Biochemist: How does the starting antibody Fv sit on its target, the tick sex-regulated protein janus-B?

Target: MCSVTAALNNIADVNLEVGRSRYVLIKAYEKEDEDSYKYIVRGSVLAANHTEVYDKEQAALKAAGLESECVGGGYIIHLPDTKELKVYGNSQTYGKADHAKATEILKKQYPTYSSITWSNDVIV

Starting design: VH: EVQLVQSGAEVKKPGASVKVSCKASGYTFNVYDIHWVRQAPGQGLEWIGGIIPKYGTTKYRQKFQGRVTMTADTSTSTVYMELSSLRSEDTAVYYCARGPFNTVGVFQDFDFPVWGQGTLVTVSS VL: DVQVTQSPSSLSASVGDRVTITCRSSQSLSGGDDYDGLSWYLHKPGKAPQLLIYEASNRISGVPDRFSGSGSGTDFTLTISSLQPEDFATYYCMQYDGESATFGQGTKVEIK

Modelled complex:
């Protein structure tokens, strides 16, 4: 049982660049126990599409012995200078992520941020 | 509230220049694209160009290259579009529009969710 | 130069009708990727254009769900499932490729 949770604990909950990223919400889980899972946030400023973001992260998760599912995407604007995160938008490929869930993950990762908000719109 | 407020209508003679302003409020001005789009009477929408205020980076549609200049004044949160050597076919309503957040300094996406109210420029002899 | 052609150029319809507008571009932005830089705008006389749909199918918040976008590559469609009196307007698609933006010529929707 410890080895299953150790693999999930070793991957970061958030990996996100500064600026405007295309982001994906990923369910990462153990191959033989889908009840052992967590949601993670991954974003890239220079990615041309959401498939690029997910494919890179899926490869990294497989290398760590995990399976995954992209459960949606959108955009995140990350402004560390003002301690703000804005989560919004959709992915053409994966649909709209549960931005409220992504925001809760971000709040845990950035507890000192003054504003972490989400919207279902491209205007933030 | 995100807003773009443009300068008032202009009447110009052929050969003159016009400078239209677009004042932004309600967001961090210099890290979002601003684009300009016009509509001549009886015509469709036509993209003119855009500017990334933080970097001063501009891109213009080829037919306007050499006649259009876009500038940004971060201290007043205002973008300007100047069109020179005016012709009668430049008579149009000119719109500014806010594009995407841009900290990379090159144009990527062209989604325009917020628009100014438009500025009528009339070129007549 | 990228060419963007809308069809039809105009149409008349009754309240409640399903309306379909098509947009065809001369080039695919994505080159076969799952990304299409194609958006739809509504424009009424005397008002600023209004973004309805971005990236082919993503509806902007506040846009009624009767508006939907579909398509990929070079062929795209805007559908109004049940036309309302306020939908009387001219509709434009716009394609972009990181270098420039090109609007279609527009489709004027008139209510009978």
């Amino acid at each position: 049982m410890c080895s299953v949770t150790a693999a999930l604990n070793n991957i970061a909950d958030v990996n996100l660049e500064v600026g405007r990223s295309r982001y994906v919400l990923i369910k990462a889980y153990e191959k033989e126990d889908e009840d052992s899972y967590k949601y993670i946030v991954r974003g890239s400023v220079l990615a041309a599409n959401h498939t690029e973001v997910y494919d890179k992260e899926q490869a990294a998760l497989k290398a760590a012995g995990l399976e995954s599912e992209c459960v949606g995407g959108g955009y995140i604007i990350h402004l560390p200078d003002t301690k703000e995160l804005k989560v919004y938008g959709n992915s053409q490929t994966y649909g709209k992520a549960d931005h409220a869930k992504a925001t809760e993950i971000l709040k845990k990762q950035y507890p000192t941020y003054s504003s972490i908000t989400w919207s279902n719109d491209v205007i933030v | 509230e995100v807003q773009l407020v443009q300068s008032g209508a202009e009447v110009k003679k052929p050969g003159a220049s016009v400078k239209v302003s677009c004042k932004a409020s309600g967001y961090t001005f210099n890290v979002y694209d601003i684009h300009w789009v016009r509509q001549a009477p009886g015509q469709g929408l036509e993209w003119i160009g855009g500017i990334i205020p933080k970097y001063g980076t501009t891109k213009y549609r080829q037919k306007f290259q050499g006649r259009v200049t876009m500038t940004a004044d971060t201290s007043t949160s205002t973008v300007y579009m100047e069109l020179s050597s005016l012709r009668s076919e430049d008579t149009a309503v000119y719109y500014c529009a806010r594009g995407p957040f841009n900290t990379v300094g090159v144009f990527q996406d062209f989604d325009f969710p917020v628009w100014g109210q438009g500025t009528l420029v009339t070129v007549s002899s | 130069d990228v060419q963007v052609t809308q069809s039809p150029s105009s149409l008349s319809a009754s309240v409640g009708d399903r309306v379909t507008i098509t947009c065809r571009s001369s080039q695919s932005l994505s080159g076969g990727d799952d990304y299409d830089g194609l958006s739809w705008y509504l424009h009424k006389p005397g008002k600023a254009p209004q973004l309805l749909i971005y990236e082919a199918s993503n509806r902007i918040s506040g846009v009624p769900d009767r508006f939907s976008g579909s398509g990929s590559g070079t062929d795209f469609t805007l559908t109004i499932s049940s036309l309302q009196p306020e939908d009387f307007a001219t509709y434009y698609c716009m394609q972009y490729d990181g270098e420039s933006a090109t609007f279609g010529q527009g489709t004027k929707v008139e209510i009978k």

Structural biologist: The structures and binding effects here are all predicted, not measured. Binder residues carry HC or LC for heavy or light chain, numbered sequentially along each; unprefixed residues are the target's.

In CDR-H3, HC Phe101 lies against Gly19, Arg20, Ile77 and Leu79, while HC Asp109 forms salt bridges with Arg20 and Arg22. LC Glu55 in CDR-L2 also pairs with Arg22. CDR-L1 meets the loop residues Asn49 and Thr93, and both chains touch the target's C-terminal tail.

Biochemist: Does LC Ile60Thr strengthen or weaken the complex?

Structural biologist: Neither, by prediction, so the starting design stays. The CDR-L2 isoleucine rests on Val122 in the tail, whereas the smaller, more polar threonine finds no lasting partner. Contacts appear elsewhere, including a salt bridge from LC Asp36 to Arg22, and may offset the loss.

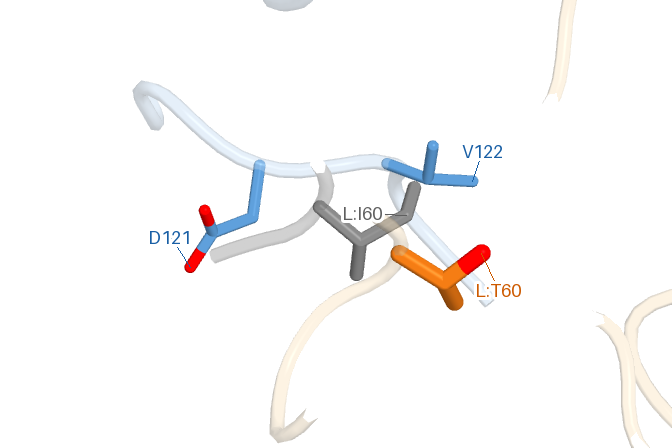
LC Ile60Thr beside Asp121 and Val122, with the old side chain gray, the new one orange and target residues blue. Only one of the repeated predictions is pictured each time, with dashes for its possible hydrogen bonds; some don't hold up in repeat predictions, and the text doesn't count them.

Biochemist: Is HC Phe101Tyr an improvement over the starting design?

Structural biologist: No, it's a predicted step backward. Phenylalanine fits against Gly19 and the strand residues Arg20, Ile77 and Leu79. An added hydroxyl may be costly to bury beside those aliphatic side chains, but the variant has no reliable pose to confirm that.

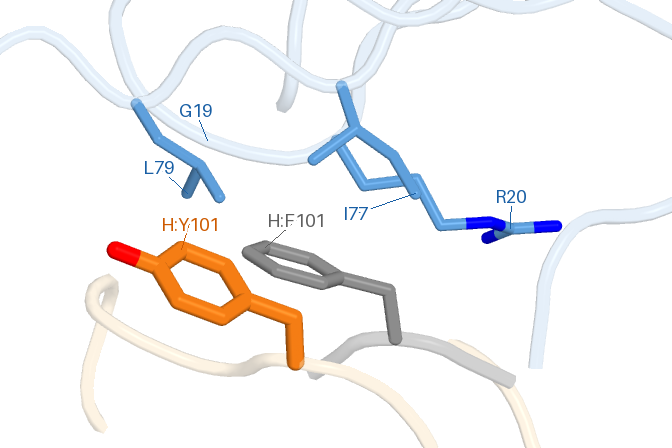
HC Phe101Tyr with Gly19, Arg20, Ile77 and Leu79.

Biochemist: Judge HC Asp109Glu: does binding drop?

Structural biologist: Yes, predicted binding drops, and aspartate stays. It bridges Arg20 and Arg22, while the glutamate design cannot be placed with confidence. Since the charge is unchanged, I infer that the extra methylene spoils the fit to the arginines.

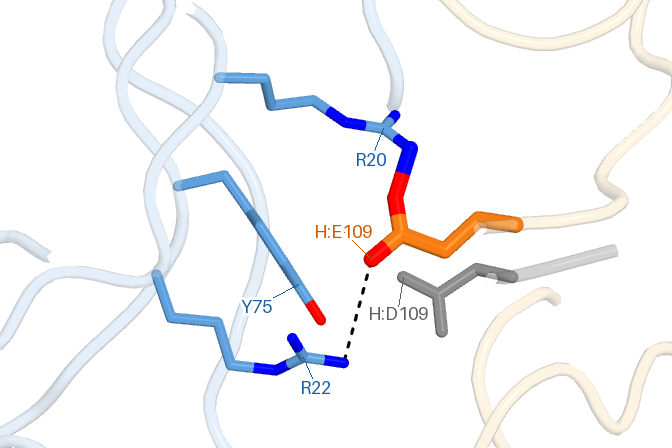
HC Asp109Glu with Arg20, Arg22 and Tyr75.

Biochemist: Does binding survive LC Tyr35Asp/Ile60Val intact?

Structural biologist: Yes, and it is predicted to improve greatly, making this the best design so far. LC Tyr35 simply leans on Asn49. Aspartate keeps that contact, forms a salt bridge with Arg22, and hydrogen-bonds with His50 and Gln92. Its neighbour LC Asp34 gains hydrogen bonds to Thr51 and Thr93, while LC Val60 loses the isoleucine's hold on Val122. A small acid plausibly suits this polar, basic site, though the mutations arrive together and neither can take sole credit.

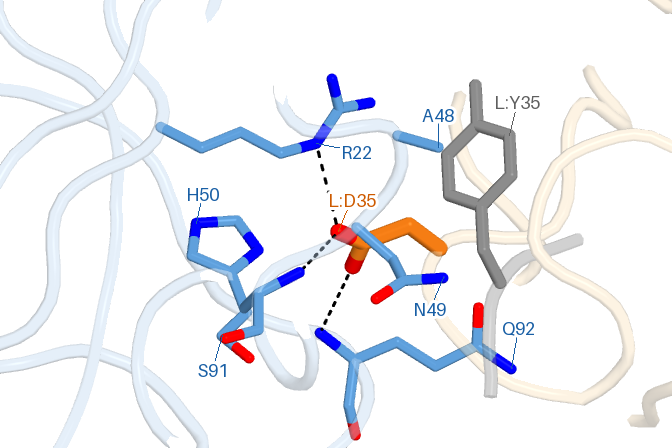
LC Tyr35Asp among Arg22, Asn49, His50 and Gln92.

Biochemist: Would HC Gln108Trp make the binder better?

Structural biologist: Probably not; it looks far worse in the prediction. This CDR-H3 glutamine hydrogen-bonds to the backbone of Val45. Tryptophan may be too bulky to sit against that loop and replace the bond, but no trustworthy pose emerges.

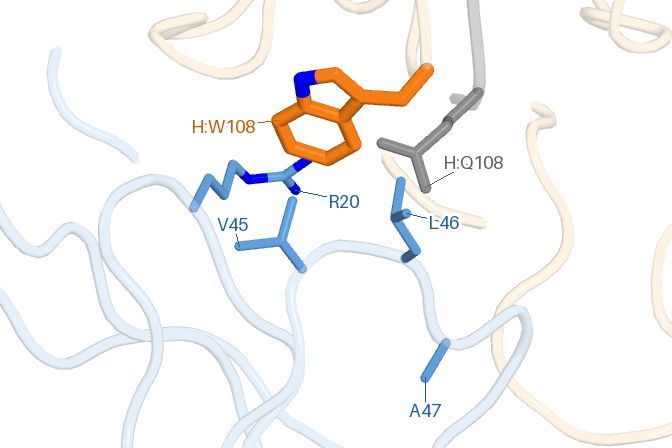
HC Gln108Trp near Arg20, Val45, Leu46 and Ala47.

Biochemist: Imagine the best design so far with only HC Asp111Leu/LC Val60Thr added. How does its affinity compare?

Structural biologist: Predicted affinity is higher, and both mutations carry forward. HC Asp111 sits against the hydrophobic Ile123, which leucine only grazes. LC Thr60 now rests on Val122, where valine has no steady contact, and HC Pro100 gains contact with Arg20. Removing a charge from beside a nonpolar tail may help, but the two effects cannot be separated.

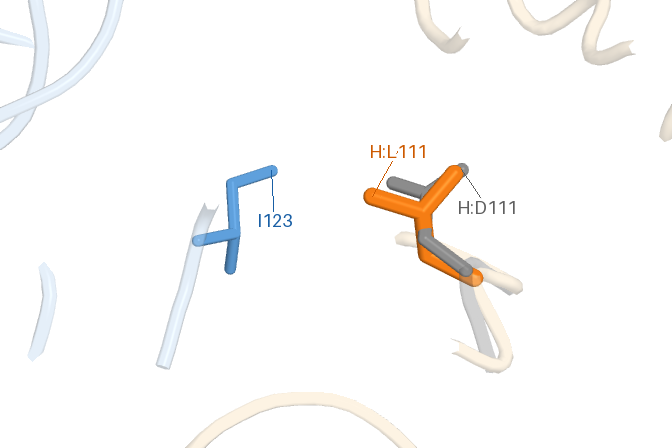
HC Asp111Leu beside Ile123.

Biochemist: Does HC Pro113Phe/LC Thr60Val strengthen or weaken the complex?

Structural biologist: It does neither in the model, so the pair is not kept. Proline only brushes Ile123, whereas phenylalanine lies against both Val122 and Ile123. Either residue at LC position 60 touches Val122 here. More hydrophobic contact with the tail apparently guarantees no gain.

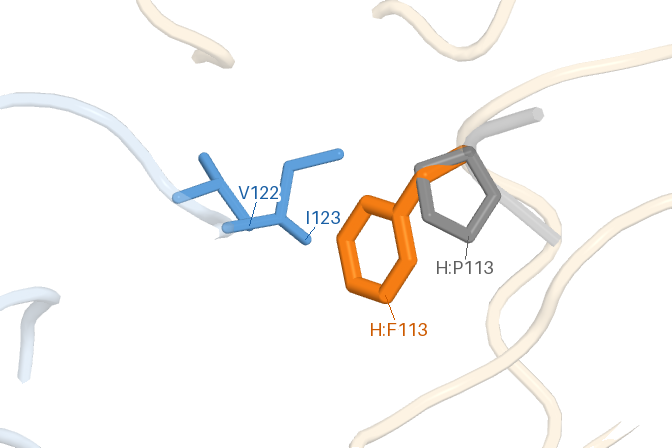
HC Pro113Phe with Val122 and Ile123.

Biochemist: Is LC Asp35Asn an improvement over the best design so far?

Structural biologist: No, it's a large predicted step backward. Asparagine is nearly the same size but neutral. The Arg22 salt bridge and the hydrogen bonds with His50 and Gln92 vanish, leaving a glancing touch on Gln92, and LC Asp36 loses its bonds to Gln92 too. This single mutation suggests that the negative charge anchors the surrounding loop.

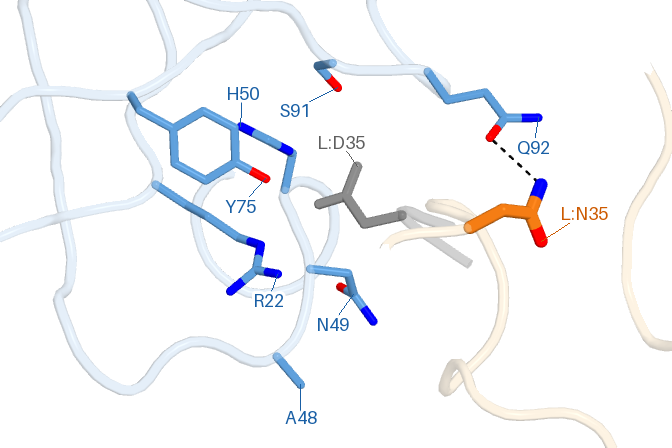
LC Asp35Asn among Arg22, Asn49, His50 and Gln92.

Biochemist: Judge HC Pro113Leu/LC Asp34Ser: does binding drop?

Structural biologist: Yes, computed binding drops sharply. LC Asp34 touches Asn49 and hydrogen-bonds to the backbones of His50, Thr51 and Thr93, as well as both threonine side chains. Serine still bonds to the threonines but loses the backbone bonds. HC Leu113 merely trades a faint contact with Ile123 for one with Val124. The thinner CDR-L1 network seems the likelier cause, although it isn't isolated.

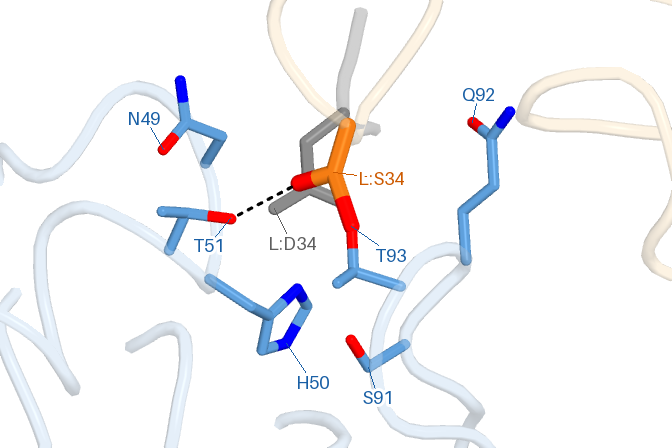
LC Asp34Ser with Asn49, His50, Thr51 and Thr93.

Biochemist: Does binding come through LC Asp34Gln/Glu55Trp intact?

Structural biologist: No, it is predicted to weaken severely. Both acids go: the aspartate that ties the Thr51 and Thr93 loops together, and the glutamate that pairs with Arg22 and hydrogen-bonds to Tyr75. Larger neutral residues may suit these sites poorly, but the pose is too uncertain to describe their contacts or divide the blame.

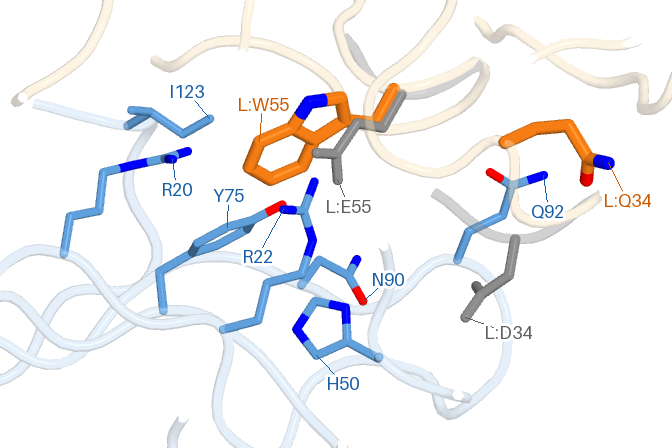
LC Asp34Gln/Glu55Trp laid onto the earlier design's pose, near Arg22, His50, Tyr75 and Gln92.

Biochemist: Would HC Thr103Tyr/Leu111Trp make the binder better?

Structural biologist: Probably not; its predicted binding looks much worse. The old residues only skim Gly19 and Ile123, respectively. Tyrosine reaches Val18, Gly19 and Leu79 and hydrogen-bonds to Asp81, while tryptophan meets Arg20 and Val124. However, HC Pro100 leaves Arg20, and CDR-L1 loses hydrogen bonds to Thr51 and Gln92. The large rings may win local contacts by disturbing the wider fit.

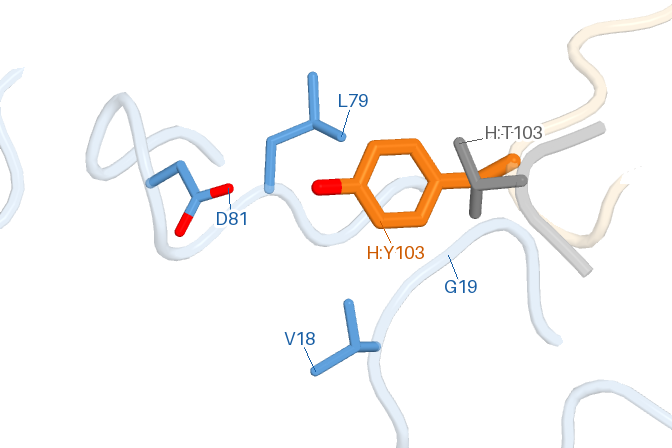
HC Thr103Tyr with Val18, Gly19, Leu79 and Asp81.

Biochemist: Imagine a version differing from the best design so far only by LC Tyr54Met/Glu55Ser. Where does its affinity stand?

Structural biologist: Expected affinity is far lower. Methionine preserves the framework tyrosine's contact with Val122. Serine, though, gives up glutamate's salt bridge to Arg22 and hydrogen bond to Tyr75, and scarcely reaches Gln92. Losing the acid is the more visible explanation, but methionine could contribute.

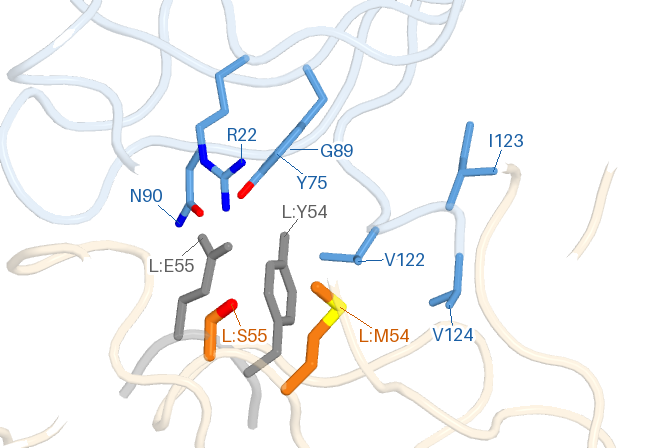
LC Tyr54Met/Glu55Ser near Arg22, Tyr75, Asn90 and Val122.

Biochemist: Does HC Thr103Leu strengthen or weaken the complex?

Structural biologist: It strengthens the predicted complex greatly and becomes the best design so far. Threonine grazes Gly19, and leucine adds only a light touch on Leu79. Elsewhere, HC Val104 shifts from Val45 to Leu46, HC Val114 meets Ile123, and LC Tyr54 bonds to the Asn90 backbone, while LC Asp35 and LC Ser61 give up bonds to Gln92 and Asp121, respectively. The interface may settle differently, but these contacts don't explain so large a gain.

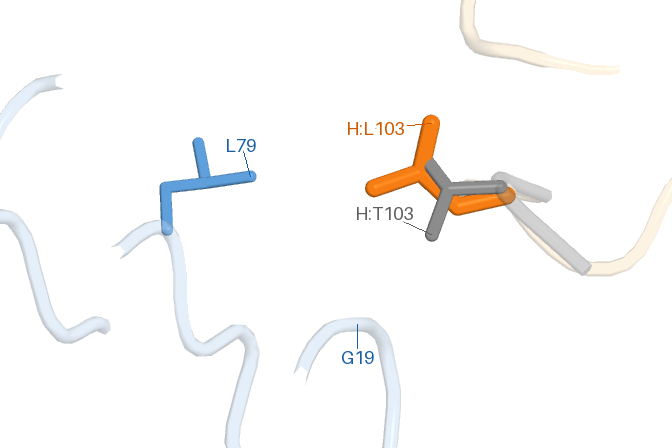
HC Thr103Leu beside Gly19 and Leu79.

Biochemist: Is HC Phe101Leu/LC Glu55Gln an improvement on that design?

Structural biologist: No, the prediction is a long step backward. Leucine retains Gly19, Arg20 and Leu79 but misses Ile77, which phenylalanine reaches. Glutamine keeps the hydrogen bond to Tyr75 without the salt bridge to Arg22. HC Tyr32 also loses its bond to the Val124 backbone. Each conservative mutation removes something specific, and either or both could be responsible.

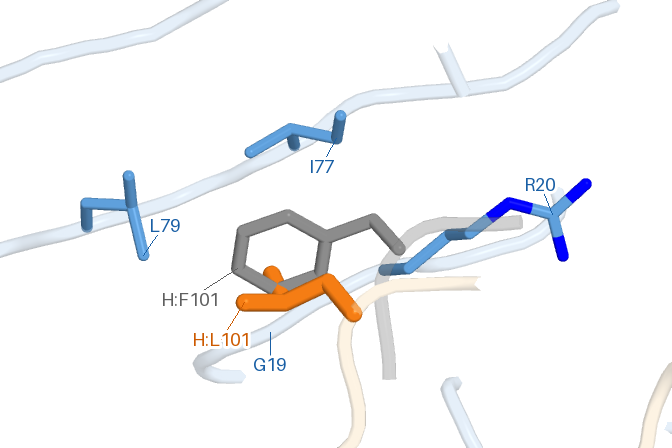
HC Phe101Leu with Gly19, Arg20, Ile77 and Leu79.

Biochemist: Judge HC Gln108Lys/LC Asp34Ser: does binding fall?

Structural biologist: Yes, modelled binding falls steeply. Lysine exchanges glutamine's bond to the Val45 backbone for one to the Ala47 backbone and touches Leu46, but it brings positive charge close to Arg22. Of aspartate's partners, serine keeps only Thr93. Repulsion and lost hydrogen bonds probably both matter.

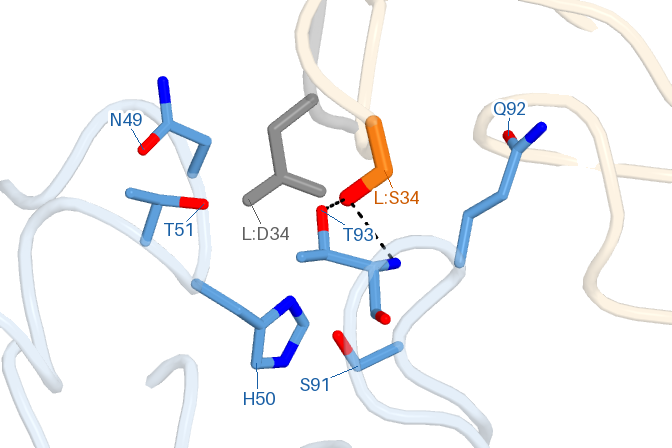
LC Asp34Ser near Asn49, His50, Thr51 and Thr93.

Biochemist: Does binding survive LC Asp36Lys intact?

Structural biologist: No, it weakens greatly in the prediction. Aspartate lies against Gln92 and hydrogen-bonds to it through both side chain and backbone. Lysine has no stable target contact, and LC Asp34 loses its bonds to the His50 and Thr51 backbones. Reversing the charge seems to unsettle this acidic loop.

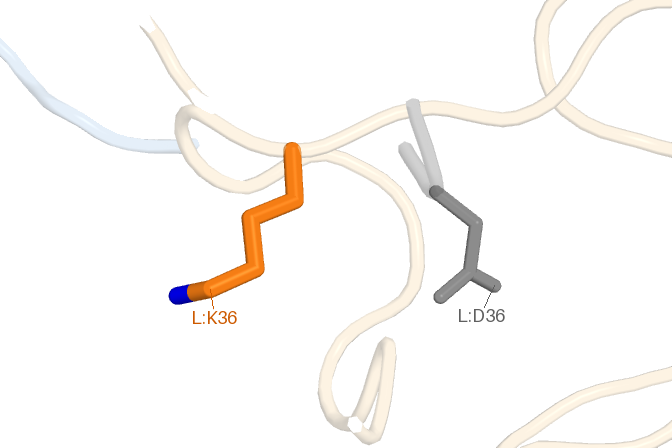
LC Asp36Lys, with the old binder laid onto the new pose and no target residue close enough to draw.

Biochemist: Which design is best overall?

Structural biologist: The one carrying HC Thr103Leu/Asp111Leu and LC Tyr35Asp/Ile60Thr relative to the start. It is predicted to bind far better than the starting design, and its interface is modelled with confidence.

Final design: VH: EVQLVQSGAEVKKPGASVKVSCKASGYTFNVYDIHWVRQAPGQGLEWIGGIIPKYGTTKYRQKFQGRVTMTADTSTSTVYMELSSLRSEDTAVYYCARGPFNLVGVFQDFLFPVWGQGTLVTVSS VL: DVQVTQSPSSLSASVGDRVTITCRSSQSLSGGDDDDGLSWYLHKPGKAPQLLIYEASNRTSGVPDRFSGSGSGTDFTLTISSLQPEDFATYYCMQYDGESATFGQGTKVEIK

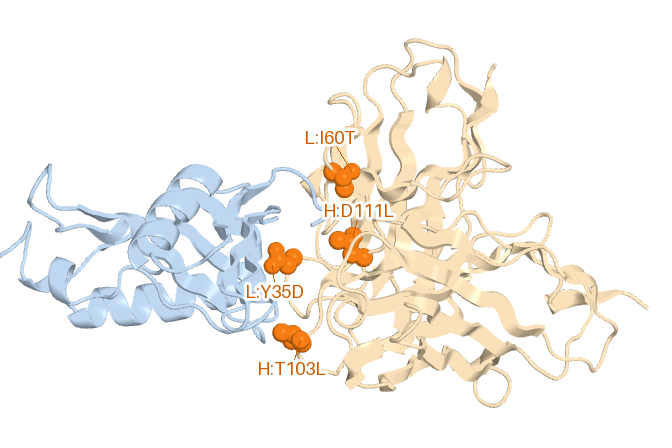
The whole final complex, with the target pale blue, the binder pale orange and side chains that differ from the start as orange spheres.

Biochemist: So what does this target want from a binder?

Structural biologist: The predictions favor acids around its arginines: HC Asp109 for Arg20 and Arg22, with LC Asp35 and LC Glu55 also on Arg22. Both length and charge appear to matter, since glutamate at HC position 109 and asparagine at LC position 35 each do worse alone. LC Asp34 and LC Asp36 extend the hydrogen bonding across His50, Thr51, Gln92 and Thr93, although the evidence for LC Asp34 and LC Glu55 comes from paired mutations.

In CDR-H3, they favor phenylalanine at HC position 101 against Ile77 and Leu79, leucine at 103, and glutamine at 108 for the Val45 backbone. HC Leu111 and LC Thr60 help as a pair near the tail, where extra hydrophobic contact brings no dependable gain.

They argue against lysine near Arg22 or in the acidic stretch of CDR-L1, against neutralizing the acids that face the arginines and polar loops, and against adding bulky rings merely to touch more of the target.